# Mutating a minibinder against a DUF3597 domain

The target, a DUF3597 domain-containing protein from Chloroflexota, poses a problem of mixed chemistry. Its binding site places small nonpolar patches among acidic, basic and neutral polar groups, so a binder must negotiate shape, charge and hydrogen bonding together. The starting design is a helical minibinder of 79 residues. Nothing here is tested in the laboratory: all structures and effects on binding are model predictions.

Target: MSIFTDIFNKIIGKIKGLVPGANTISDVNLTVELDKLAKGKNLEWKTSVIDFLKLIGADSSRGNRDELAKELGVDASLESGSAAKNEALRKALFKKIAENGGNIPKALIQ

Starting binder: DEEELTEEESEVVQEAIYRVMKEYGNDPSKLRKEFRKLKKRYSKREIRSAARYLRKDNFKSPKKQALLKILEKVVEEKQ

Modelled complex:
Amino acid sequence: MSIFTDIFNKIIGKIKGLVPGANTISDVNLTVELDKLAKGKNLEWKTSVIDFLKLIGADSSRGNRDELAKELGVDASLESGSAAKNEALRKALFKKIAENGGNIPKALIQ
Amino acid sequence: DEEELTEEESEVVQEAIYRVMKEYGNDPSKLRKEFRKLKKRYSKREIRSAARYLRKDNFKSPKKQALLKILEKVVEEKQ
């Protein structure tokens, strides 16, 4: 089971807690639901991959992010923990989520 | 206990600074405004620590060094 699949399942779990009757990620507007989930939590999930992972209850550690970056094909030359790597990871992760039916604005992917 | 908050929290602040530089690096007025918003979210100590890492990671970029100098001045402003 991939790290991405684990993350995707955690997103679905959060959505089911917010929208009774939702079964798949495409049943909801993911951006709207994540904004609701983040309300009052001081987590900037749109700009910080660390905050995004915390928001959905996933492992936000550097080690797990490095493994996820490998799964998603992020440039291996980027230094672990650097802002450049975290930005690239966030974009790659959001792109993968969007490819799997998540409603995420193109501006967050580009 | 205190040390558990430094590294991951520093990365979050680094991400925030990095994005402001990317989005507003060509508009000094908006850049300063967005940097001031970061002072409302993060302590001066957190911002200084993150900026130190960014200066090290980007030492060959004169543009980013200049933007980080603007951040330094914003952090030291009095209200």

Each candidate is built from and compared with the working design, the best binder up to that point.

## 1. E11V and Y18W

Both mutations lie in the binder's first helix. Glu11 forms salt bridges with target Arg62 and Arg65, hydrogen-bonds to Asn86 and rests against Ile50 and Gly81. Tyr18 covers target Ala83, Ala84 and Glu87.

If the binder carries both mutations, it is predicted to bind far less strongly. No reliable pose emerges. Valine cannot pair with arginine, and tryptophan may be too bulky for the alanine patch; either could be responsible.

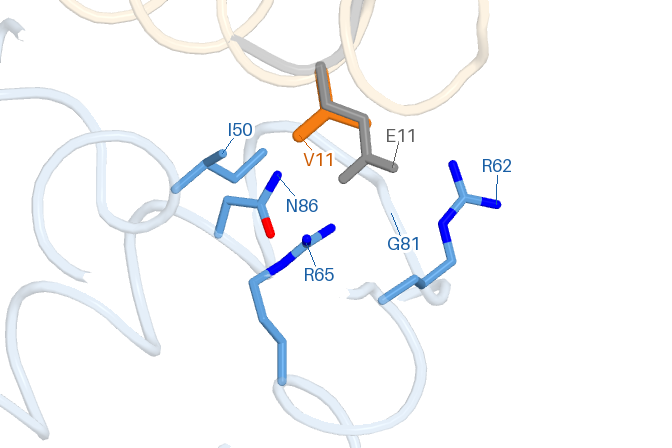
E11V overlaid on the earlier pose near target Arg62, Arg65 and Asn86, with the old side chain gray, the new one orange and target residues blue. Only one of the repeated predictions is pictured each time, with dashes for its possible hydrogen bonds; a bond that most other predictions lack is treated as absent in the text.

## 2. E15A and R41K

Binder Glu15, in the first helix, hydrogen-bonds to target Ser48 and Asn86. Arg41, in the second, hydrogen-bonds to target Asn42 and pairs with Glu44.

Once these mutations are made, the predicted interaction is about as strong as before, and the working design stays. Ala15 only grazes target Thr47, while Lys41 keeps the Glu44 salt bridge. Binder Glu11 loses both arginine partners, but Glu7 gains target Arg65 and Asn86, which may compensate.

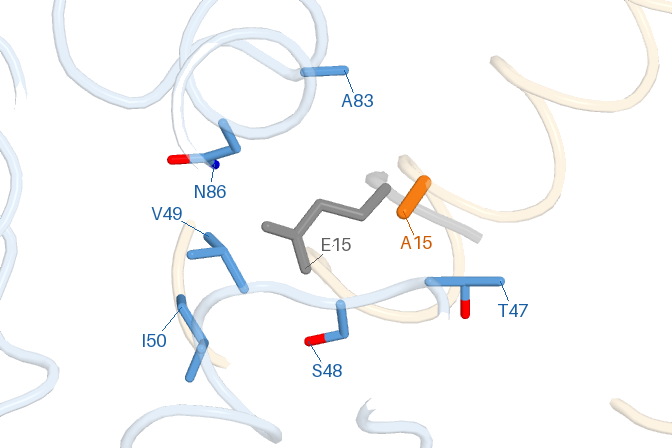
E15A near target Thr47, Ser48 and Asn86.

## 3. E8A and V12F

In the first helix, binder Glu8 hydrogen-bonds to target Ser60 and lies against Ile50. Val12 sits one turn along, against target Ile50 and Asp51.

In predicted binding, the working design holds a large advantage. The candidate cannot be placed with confidence. Alanine gives up a hydrogen bond and phenylalanine may crowd a space suited to valine, but the effects are not separated.

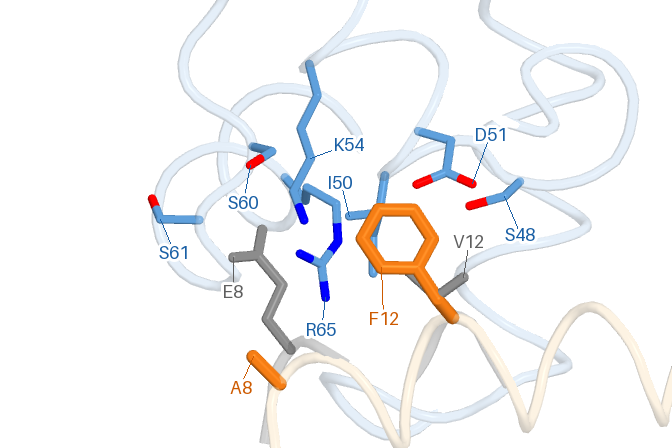
E8A and V12F overlaid on the earlier pose near target Ile50, Asp51 and Ser60.

## 4. E15Q

This mutation replaces the carboxylate of binder Glu15, which meets target Ser48 and Asn86, with an amide of similar size.

The candidate is predicted to engage the target more strongly and becomes the working design. Gln15 hydrogen-bonds to the backbone of target Thr47, Val49 and Asn86, and also to Glu87. The likely reason is that an amide both donates and accepts hydrogen bonds, and brings no negative charge near Glu87.

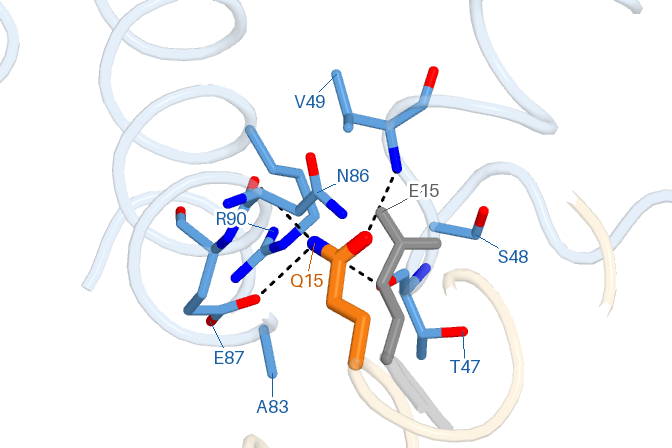
E15Q among target Thr47, Val49, Asn86 and Glu87.

## 5. T6E and K22E

Binder Thr6, early in the first helix, has no persistent target contact. Lys22, farther along, sits near the like charge of target Lys91.

By the model's reckoning, this candidate is a stronger binder, and both mutations are carried forward. Neither glutamate makes a steady contact in this prediction. Relief of repulsion from Lys91 is plausible, although T6E may also contribute.

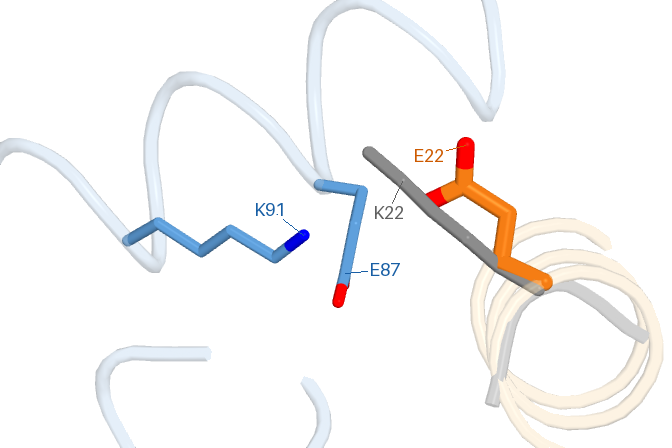
K22E near target Glu87 and Lys91.

## 6. Q14R

Binder Gln14, midway along the first helix, only brushes target Gly81 and Ala83.

If arginine takes its place, the binder is expected to bind less strongly. Arg14 finds no lasting partner. Binder Glu11 loses its bridges to target Arg62 and Arg65, and Glu8 its bond to Ser60, despite new contacts elsewhere. The added positive charge may disturb this acidic stretch of the binder.

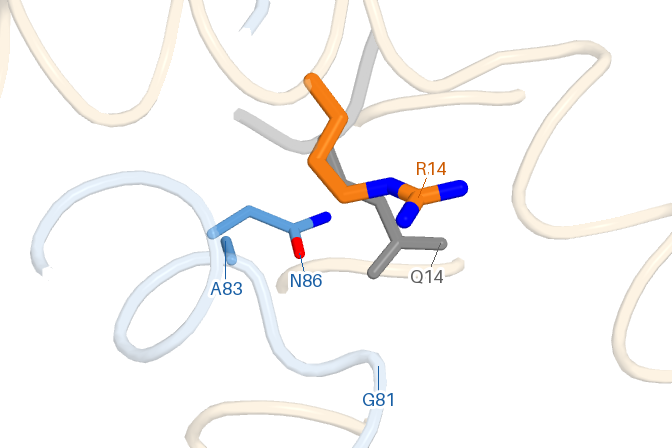
Q14R near target Gly81, Ala83 and Asn86.

## 7. R41I and N58Q

Binder Arg41 now hydrogen-bonds to both the side chain and backbone of target Asn42, besides pairing with Glu44. Asn58, in the third helix, makes no steady contact.

Once both are replaced, the modelled interaction is severely undermined. Ile41 touches Glu44 but forms no polar bonds, and Gln58 remains unengaged. Since Lys41 is tolerated in candidate 2, the lost positive charge is the likelier cause, though it is not isolated.

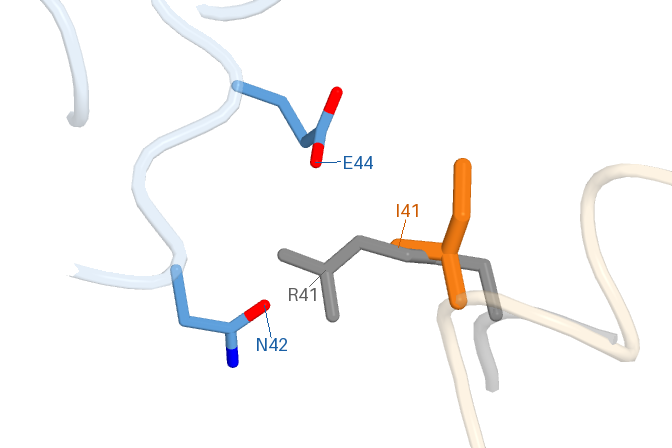
R41I beside target Asn42 and Glu44.

## 8. R19I

Binder Arg19 extends from the first helix over target Thr47 and Glu87, close to the like charge of Arg90.

The predicted advantage goes to the working design by a wide margin. The candidate has no dependable pose. Isoleucine removes any repulsion from Arg90, but it probably lacks the reach and polarity that the surface around Glu87 requires.

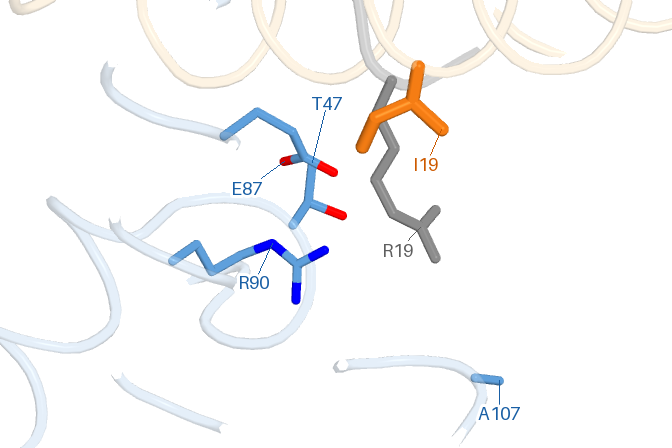
R19I near target Thr47, Glu87 and Arg90.

## 9. E8R and V12I

In the working design, binder Glu8 pairs with target Lys54 and hydrogen-bonds to Ser60. Val12 still rests against target Ile50 and Asp51.

The candidate is predicted to engage the target far less strongly. Its placement is uncertain. Arginine would face a like charge at Lys54, and even isoleucine's extra carbon might crowd position 12, so neither mutation can be singled out.

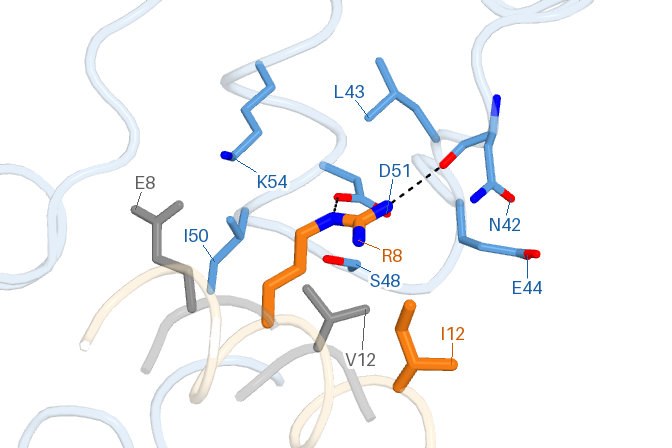
E8R and V12I near target Ile50, Asp51 and Lys54.

## 10. D1S and E23K

Binder Asp1, at the amino terminus, has no steady target contact. Glu23, in the first helix, grazes target Gln110.

The model rates this candidate a stronger binder, and it becomes the working design. Neither new residue holds a target contact, but binder Arg19 gains a salt bridge with target Glu87. The effect may be indirect, perhaps through a less negative overall charge, and cannot be assigned to either mutation.

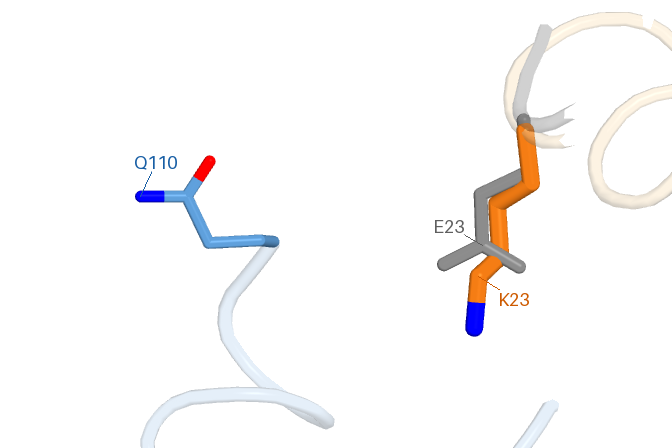
E23K near target Gln110.

## 11. E22K and K23E

These mutations swap neighboring charges, restoring both starting residues. Binder Glu22 now pairs with target Lys91, while also lying near Glu87; Lys23 has no regular partner.

If the charges are swapped, the binder is predicted to bind less strongly, so the swap is dropped. Neither replacement makes a steady contact. Loss of the Lys91 bridge is a likely contributor, consistent with candidate 5.

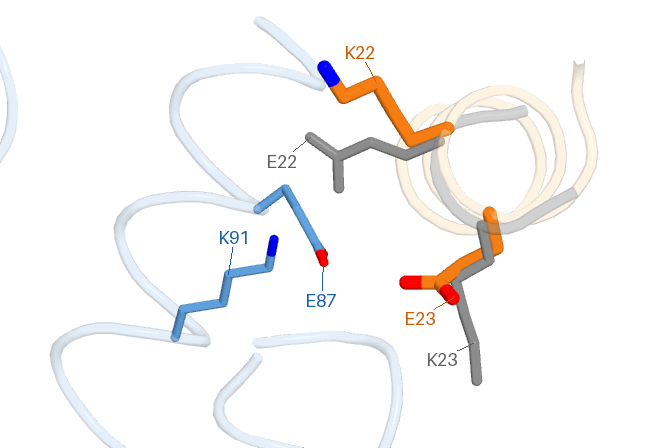
E22K and K23E near target Glu87 and Lys91.

## 12. D57N

Binder Asp57, in the third helix, lies near target Glu79, another acid. Asparagine keeps the shape without the charge.

Once D57N is made, the computed interaction is weakened. Asn57 has no persistent target contact. The apparent repulsion is gone, so the contacts do not explain this result.

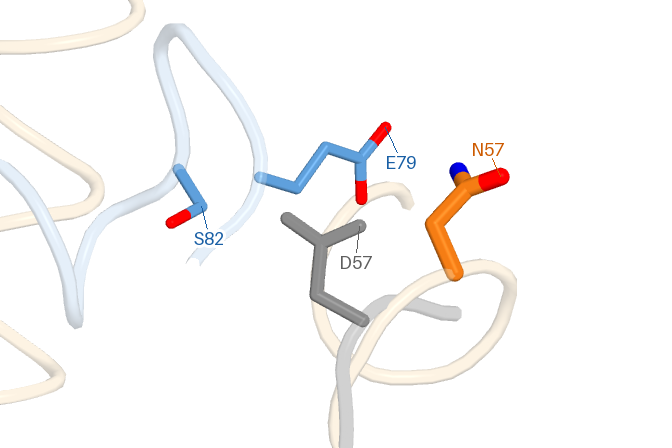
D57N near target Glu79 and Ser82.

## 13. E7W and Y42K

Binder Glu7, in the first helix, now only brushes target Arg62. Tyr42, in a binder loop, lightly touches target Glu44.

The comparison of predicted binding favors the working design. Trp7 finds no steady partner, and Lys42 merely grazes Glu44. Binder Arg41 loses its hydrogen bonds to target Asn42, suggesting that the mutation next door may unsettle it, though E7W could also matter.

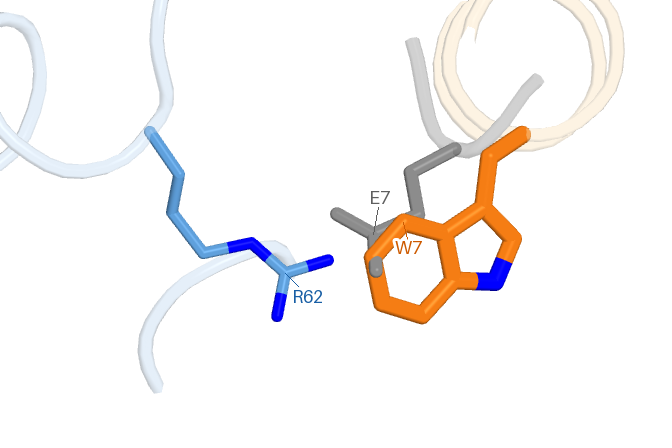
E7W near target Arg62.

## 14. V12P and D57N

Binder Val12 contacts target Ile50 and Asp51, and Asp57 lies near target Glu79.

The candidate is expected to engage the target much less strongly. The pose shifts, with Pro12 against target Glu44 and Ser48 and Asn57 just touching Glu79. Binder Glu8 loses Ile50 and Ser60, and Glu11 loses Arg62. D57N alone costs less, so proline, which disrupts helical hydrogen bonding, probably accounts for the extra damage.

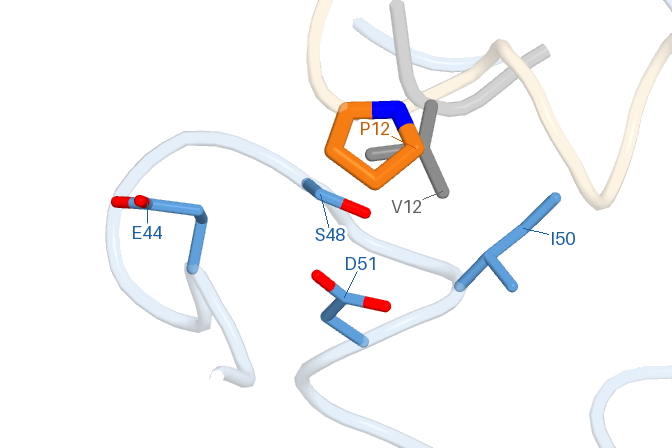
V12P near target Glu44, Ser48, Ile50 and Asp51.

## 15. R19K and D57A

Binder Arg19 lies on target Thr47, pairs with Glu87 and hydrogen-bonds to the Gln110 backbone. Asp57 remains near target Glu79.

By the model's reckoning, this candidate is a weaker binder. Lys19 keeps the Thr47 and Glu87 contacts but misses Gln110, and Ala57 has no steady partner. Arginine's broader hydrogen bonding may matter, but removing Asp57 is already unfavorable in candidate 12 and could explain the loss.

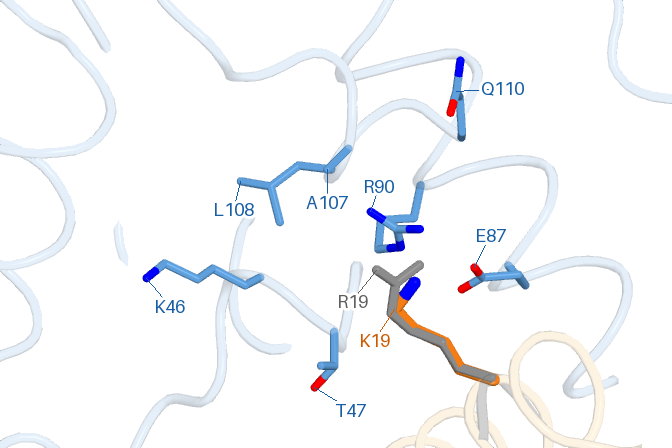
R19K near target Thr47, Glu87, Arg90 and Gln110.

## 16. E11M and Y18L

Binder Glu11 links target Arg62, Arg65 and Asn86, while Tyr18 covers target Ala83, Ala84 and Glu87.

If both become aliphatic, the binder is predicted to bind far less strongly. No credible pose is found. Methionine cannot form salt bridges and leucine lacks a flat ring, but as in candidate 1, their contributions remain entangled.

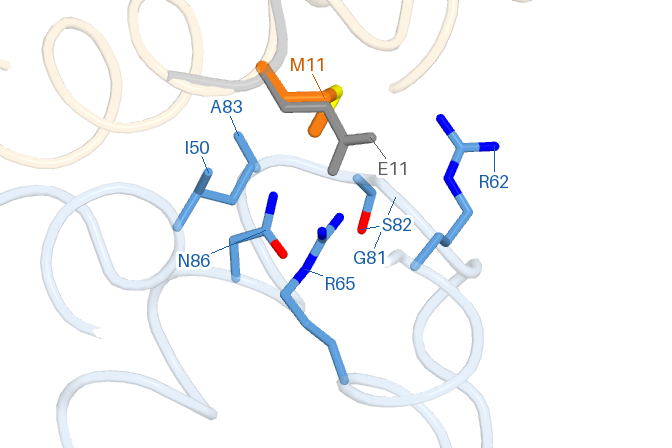
E11M overlaid on the earlier pose near target Ile50, Arg62, Arg65 and Asn86.

## What the predictions favor

The best design is candidate 10, carrying D1S, T6E, E15Q, K22E and E23K. It is predicted to bind far better than the starting design, with a confidently modelled interface.

Final binder: SEEELEEEESEVVQQAIYRVMEKYGNDPSKLRKEFRKLKKRYSKREIRSAARYLRKDNFKSPKKQALLKILEKVVEEKQ

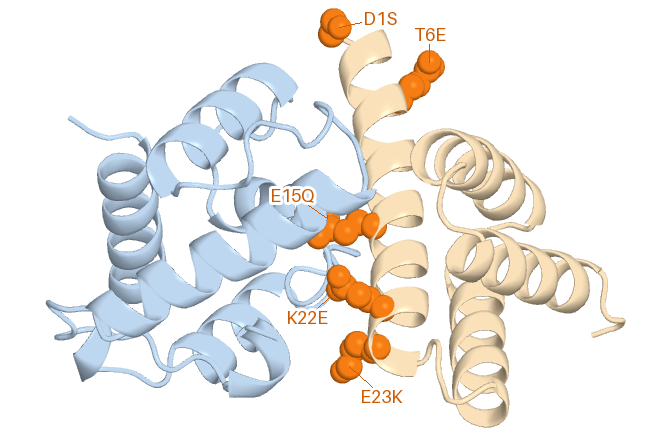
The final complex, with the target pale blue, the binder pale orange and side chains that differ from the start as orange spheres.

The binder's first helix carries most of the interface. The predictions favor acids at positions 8 and 11, facing target Lys54, Arg62 and Arg65, a compact valine at 12 against Ile50, and tyrosine at 18 over the alanine patch. These four preferences rest on paired mutations. Single mutations support glutamine at 15, which bonds to the target backbone, and arginine over isoleucine at 19, beside target Glu87. An acid at 22 appears to suit target Lys91, and a basic residue at 41 suits Glu44.

The predictions argue against proline at 12, arginine at 14 and hydrophobic replacements for the salt-bridging residues. They also favor keeping Asp57, despite the like charge nearby.